User: The target is a DUF1931 domain-containing protein from Massilia sp. KIM.

Target sequence: MAVMNIPKFERFFRAAASLDIDKEDLRRYDEFVNREIADLLVRGQATAKANDRDVIEPHDLPITKGLQESIHAFRALDEDIALQDVLDQLTRLPVLDMEYSDETRARLPEIAGGLSVALARSFKIVDPDLKNPMSRDWDKAFKLFDLLL

Starting minibinder: DEEEEEEDLVELLRALAELAILLFGDGEEDAIVEAILERYEEIKEEYRGFSREEVERLLRRIAREI

Predicted starting complex, target first:
Amino acid sequence: MAVMNIPKFERFFRAAASLDIDKEDLRRYDEFVNREIADLLVRGQATAKANDRDVIEPHDLPITKGLQESIHAFRALDEDIALQDVLDQLTRLPVLDMEYSDETRARLPEIAGGLSVALARSFKIVDPDLKNPMSRDWDKAFKLFDLLL
Amino acid sequence: DEEEEEEDLVELLRALAELAILLFGDGEEDAIVEAILERYEEIKEEYRGFSREEVERLLRRIAREI
């Protein structure tokens, strides 16, 4: 497993939602990002197949309006942090029956970044006073995303 | 303890409604209800026996408060 850049991770969550996320939370974060990315790619495969293509393109991914806005927010937050480089290494491509275009692969880190903004904000949706998410708080966030997406 | 279960459901639905606005970008009442109830049959175990109609009623009340 690649070593995650803890300082960039911590700076991101402080900037996004005033959260103090620590080293012990990296496992939960890794699980979240890759779970959501895998789901998007599985759905993108279905879209590509429905259009008689054998390569997943960026327009096959079901990026909602709100997620696109979160991606924009991530780009602005990340100008001084460069978490996108860490996310490029963290994001794992699921084994599918179909290839990914180079452009699709290139967009995954910023999509993961947008999902990370949404995750960070979801902690404050559940508890506006939360500063240090514990296992219970991560469980609640996972449940909400699972029920909605 | 039906009243206690309803309070827990309202808490869940409020969080879901706010997250739906964030993820789908639409704060209109019907959009929130549609986003959450689209998957009702898939996840109805989480609603602890509340019917689709009961969940929708609570959701519309919550959405008006947000």

Model: All structures and binding outcomes here come from computed models of the complex, not from measurements.

User: What do Ala15Gly and Leu23Ile do to the binder?

Model: Predicted affinity falls sharply. Ile23 keeps leucine's contacts, but Gly15 gives up the target's Leu144, and the binder's Ala20 loses Leu148. Glycine and β-branched isoleucine may both weaken the first helix. The starting design stays.

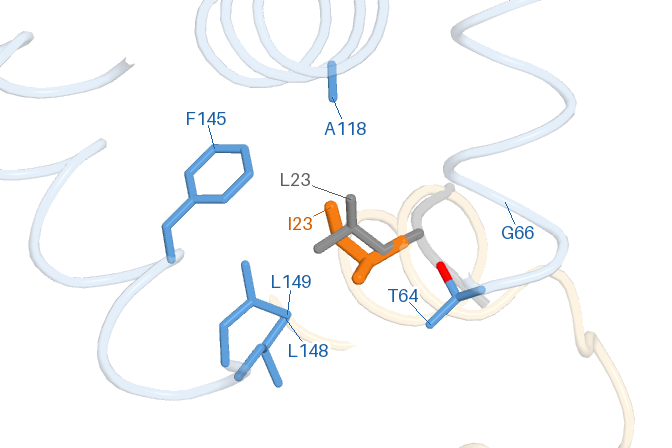
Leu23Ile near the target's Thr64, Phe145 and Leu149, with the old side chain gray, the new one orange and target residues blue. In every panel, a dashed line is a polar contact in that particular model; only those that persist from model to model count as bonds in the text.

User: And Ala35Tyr with Arg39Lys, in the second helix?

Model: This candidate is predicted to bind worse. Tyr35 gains a hydrogen bond to the backbone of the target's Leu148, but Lys39 only rests against Leu147, whereas arginine hydrogen-bonds to the backbone of Asp146 and Leu147. Arginine's broad guanidinium group may suit these backbone oxygens better.

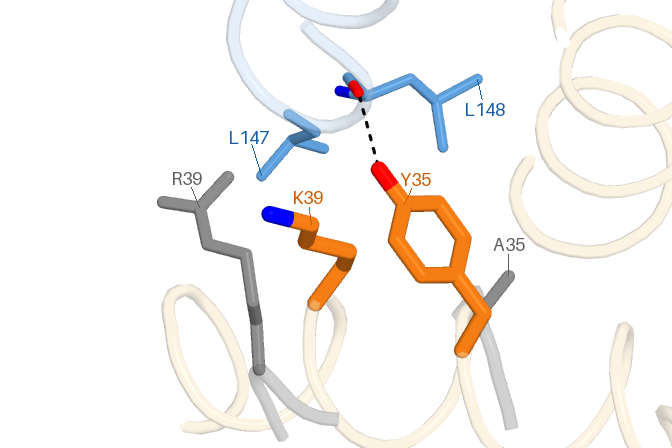
Arg39Lys and Ala35Tyr beside the target's Leu147 and Leu148, with the old binder superimposed on the new pose.

User: What about Leu19Ile, Leu22Ile and Arg39Phe?

Model: They bring a large predicted loss, with no reliable binding position. Leu19 normally meets the target's Leu144, Phe145 and Leu148, and Leu22 meets Ala118 and Arg121. Isoleucine could fit differently at both, and phenylalanine cannot make Arg39's hydrogen bonds.

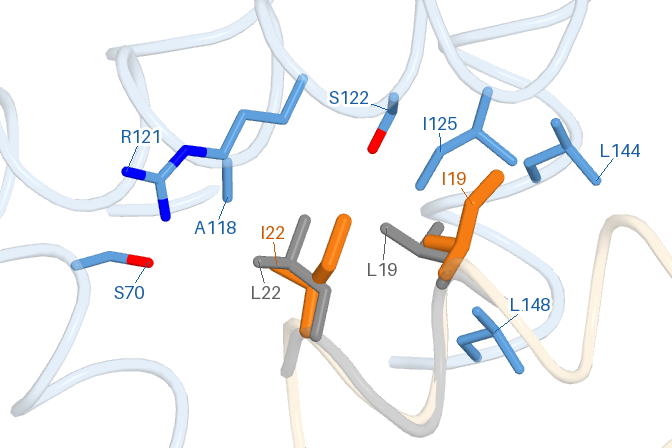
Leu19Ile and Leu22Ile near the target's Ala118, Arg121, Leu144 and Leu148.

User: How do Leu16Tyr and Phe24Tyr fare?

Model: They are predicted to be very damaging, and the binder's placement becomes uncertain. Leu16 lies against the target's Leu144, Leu147 and Leu148, and Phe24 against Thr64 and Leu148. This largely nonpolar surface may not accommodate the added bulk or hydroxyls.

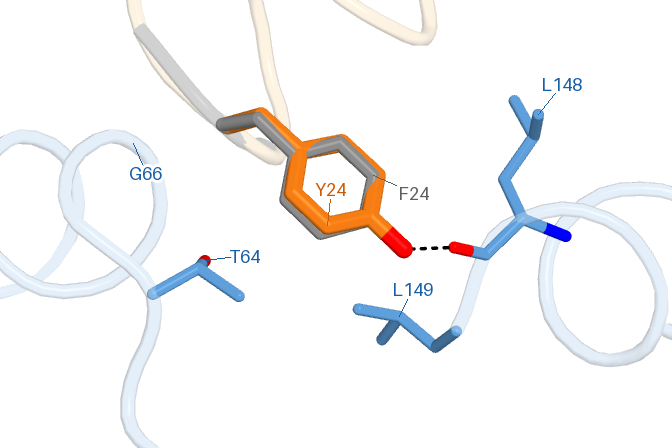
Phe24Tyr near the target's Thr64 and Leu148.

User: What happens with Leu12Phe, Ala15Ser and Glu46Asp?

Model: Predicted affinity rises, making this the best design so far. Leu12 only grazes the target's Lys143, Leu144 and Leu147, while the larger Phe12 settles against them. Ser15 retains Leu144, and Asp46 preserves the salt bridge to Lys143. The ring is a plausible cause, though its effect is not isolated.

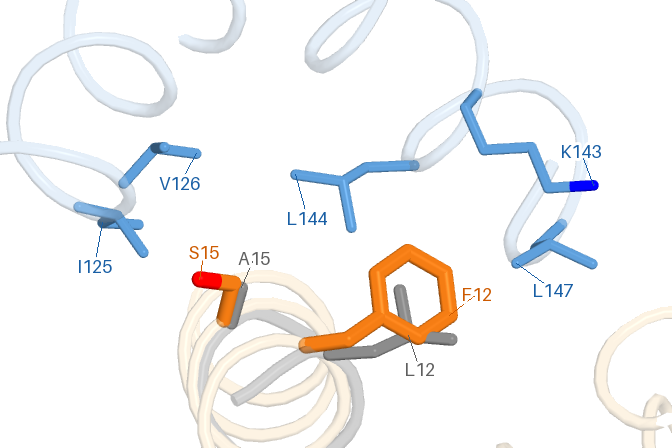
Leu12Phe and Ala15Ser beside the target's Lys143, Leu144 and Leu147.

User: And adding Leu22Val and Glu41Asp?

Model: The pair is predicted to be advantageous and is carried forward. Val22 keeps the target's Ala118 but releases Arg121, while the binder's Leu19 gains Ser122 and Ile125. The shorter side chain may let the helix sit closer. Position 41 has no lasting target contact either way.

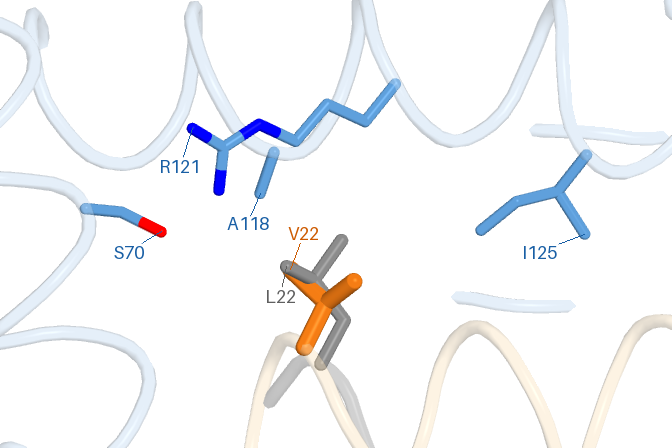
Leu22Val near the target's Ala118, Arg121 and Ile125.

User: What about Leu19Asn, Val22Gln and Glu42Ser?

Model: This candidate is predicted to bind much worse. Asn19 hydrogen-bonds to the target's Ser122, and Gln22 to Ala118's backbone, but position 19 abandons Leu144, Phe145 and Leu148. Ser42 hardly reaches Leu147, and the Lys143 salt bridge disappears. The new hydrogen bonds apparently cannot repay those losses.

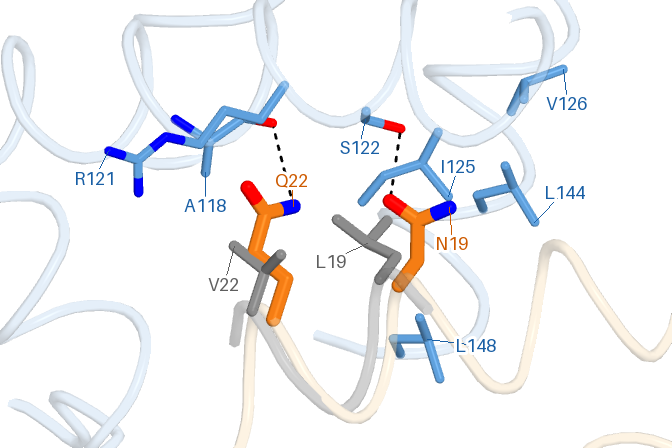
Leu19Asn and Val22Gln near the target's Ala118, Ser122 and Leu144.

User: How about Phe12Tyr, Glu18Tyr and Phe24Asn?

Model: Predicted affinity drops steeply, and no dependable complex emerges. Asparagine removes the ring touching the target's Thr64 and Leu148, while the tyrosines alter side chains lying against Leu144 and Ile125. Any of these could be responsible.

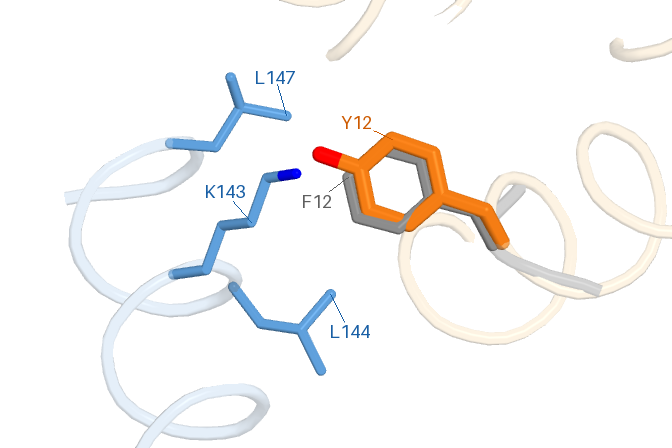
Phe12Tyr beside the target's Lys143, Leu144 and Leu147.

User: What do Glu18Leu and Leu23Arg do?

Model: The result is a large predicted loss, without a trustworthy pose. Leu23 nestles against the target's Phe145, Leu148 and Leu149, probably a poor home for a charge. What leucine does in place of Glu18, beside Ile125, cannot be separated out.

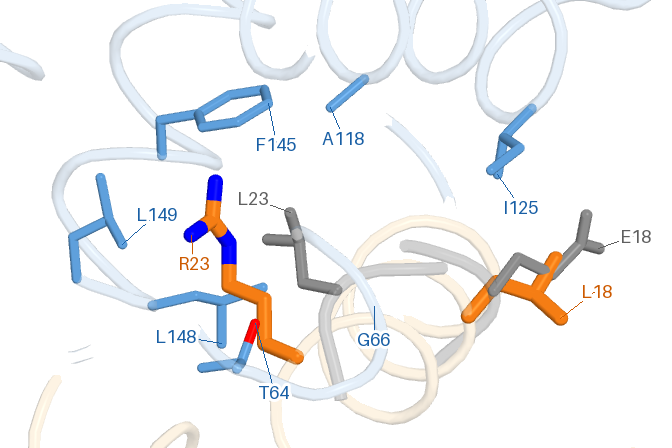
Leu23Arg and Glu18Leu near the target's Ile125, Phe145 and Leu149.

User: And Phe12Tyr, Leu19Ile and Leu23Arg together?

Model: They are predicted to be highly damaging, again leaving the pose unresolved. All three positions normally cover the target's hydrophobic stretch from Leu144 to Leu149, where a hydroxyl, a different branch point or a charge could each interfere.

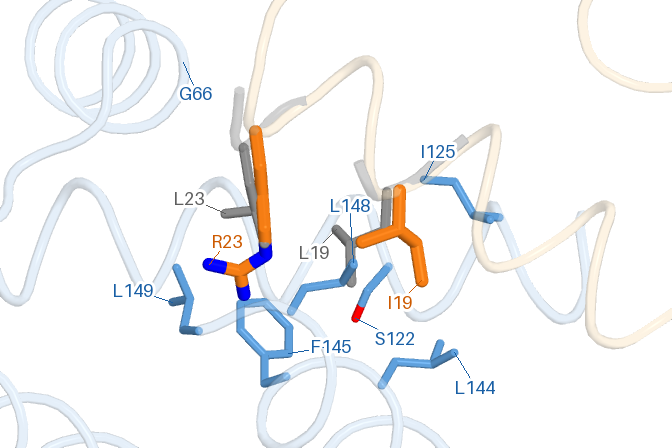
Leu23Arg and Leu19Ile near the target's Phe145 and Leu148, with the variant superimposed on the earlier design's pose.

User: What about Phe12Leu with Val22Pro?

Model: Predicted binding is far worse, with no convincing placement. Leucine at 12 is compatible with the starting complex, so suspicion falls on proline. Lacking a backbone NH, it probably distorts the helix where Val22 meets the target's Ala118.

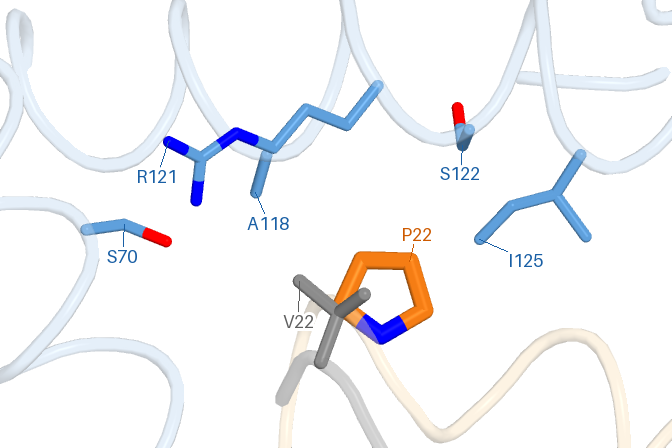
Val22Pro near the target's Ala118, Arg121 and Ser122.

User: How do Leu19Phe and Leu23Met fare?

Model: Predicted affinity falls. Phe19 keeps leucine's partners, but Met23 loses the target's Phe145 and Leu148 and the backbone hydrogen bond with Leu67. The binder's Phe12 and Ser15 also leave Leu144, suggesting that the helix shifts despite both replacements being hydrophobic.

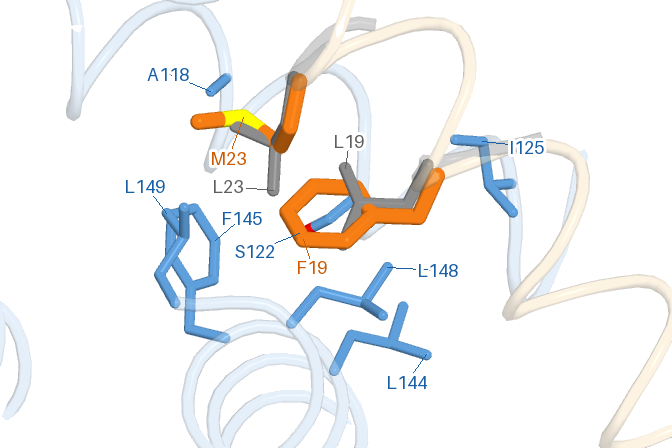
Leu23Met and Leu19Phe near the target's Leu144, Phe145 and Leu148.

User: What happens with Asp1Ser and Ala20Tyr?

Model: They give a predicted gain, and this becomes the best design so far. Tyr20 meets the target's Leu148, as alanine does, perhaps covering it more fully. The binder's Phe24 and Arg39 let go of Leu148, and Arg39 hydrogen-bonds to Asp146's backbone instead. Position 1 has no stable target contact, so tyrosine is the likelier contributor.

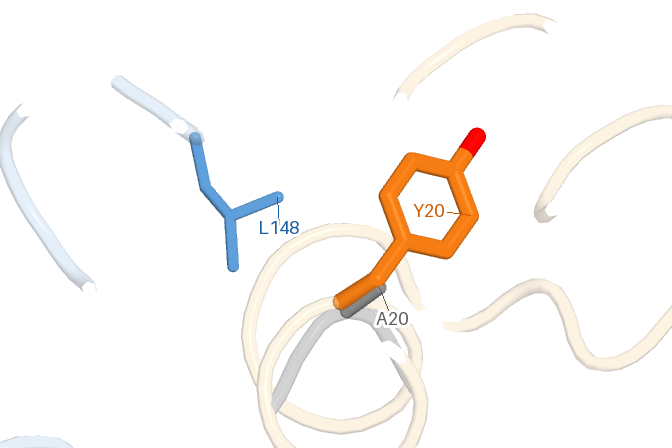
Ala20Tyr beside the target's Leu148.

User: And Glu18His, Leu19Phe and Ile36Phe?

Model: This candidate is predicted to bind far worse. His18 retains the target's Ile125, and Phe19 additionally reaches Ala118, but Val22 loses Ala118, Ser15 loses Leu144 and Leu23 loses Phe145. Phe36 makes no lasting target contact. The ring at 19 may crowd out its neighbors.

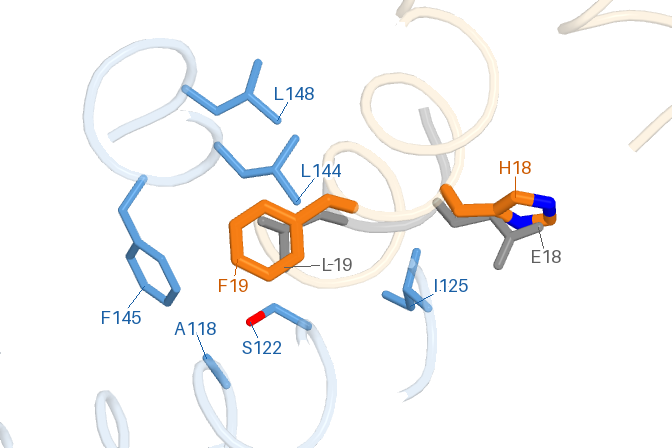
Leu19Phe and Glu18His near the target's Ala118, Ile125 and Phe145.

User: What about Val22Ile with Leu23Val?

Model: A large loss is predicted. Ile22 trades the target's Ala118 for Arg121 and Ile125. Val23 keeps the backbone hydrogen bonds to Thr64, Gly66 and Leu67, but loses Phe145 and Leu148, presumably because it is too short.

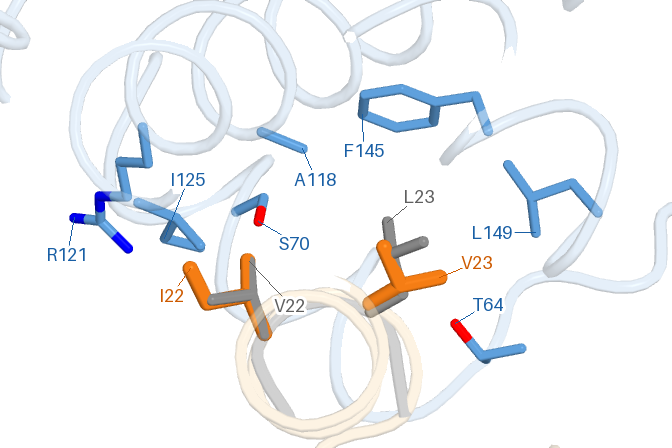
Leu23Val and Val22Ile near the target's Ala118, Phe145 and Leu149.

User: And Leu16Ile, Leu19Gln and Val22Leu?

Model: Predicted affinity plunges, and no reliable pose remains. Glutamine replaces a leucine facing the target's Leu144, Phe145 and Leu148 with a polar amide, a likely mismatch. Ile16 also reshapes a side chain on that patch, and Leu22 restores bulk beside Ala118.

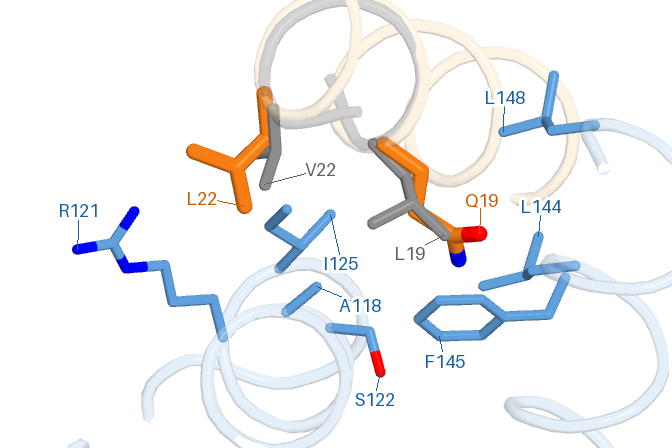
Leu19Gln and Val22Leu near the target's Ala118, Leu144 and Phe145, with the variant superimposed on the earlier design's pose.

User: Which design is best overall?

Model: The one carrying Asp1Ser, Leu12Phe, Ala15Ser, Ala20Tyr, Leu22Val, Glu41Asp and Glu46Asp. It is predicted to bind far better than the start, with a confidently modelled interface.

Its sequence: SEEEEEEDLVEFLRSLAELYIVLFGDGEEDAIVEAILERYDEIKEDYRGFSREEVERLLRRIAREI

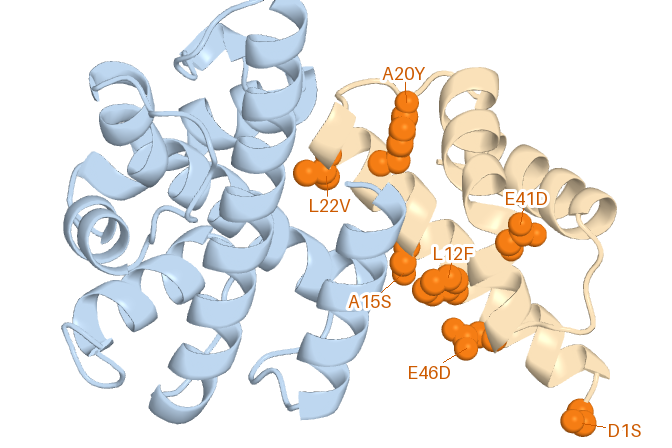
The whole final complex, with the target pale blue, the binder pale orange and side chains that differ from the start as orange spheres.

User: What does this target want from a binder?

Model: The predictions favor a helix with a closely fitted hydrophobic face against the target's Leu144, Phe145, Leu147, Leu148 and Leu149. Binder leucines at 16, 19 and 23 form its core, and Leu23's backbone hydrogen-bonds with Thr64, Gly66 and Leu67. Around them, the favored arrangement has aromatic rings at 12, 20 and 24, a small residue at 15, Glu18 against Ile125 and compact valine at 22. On the second helix, it has Arg39 for the target's backbone at Asp146 and Leu147, Glu42 against Leu147, and an acid at 46 for Lys143.

The predictions disfavor polar, charged, aromatic or β-branched replacements for the core leucines, and glycine or proline in the first helix. Because every candidate combines mutations, these single-position preferences remain inferences.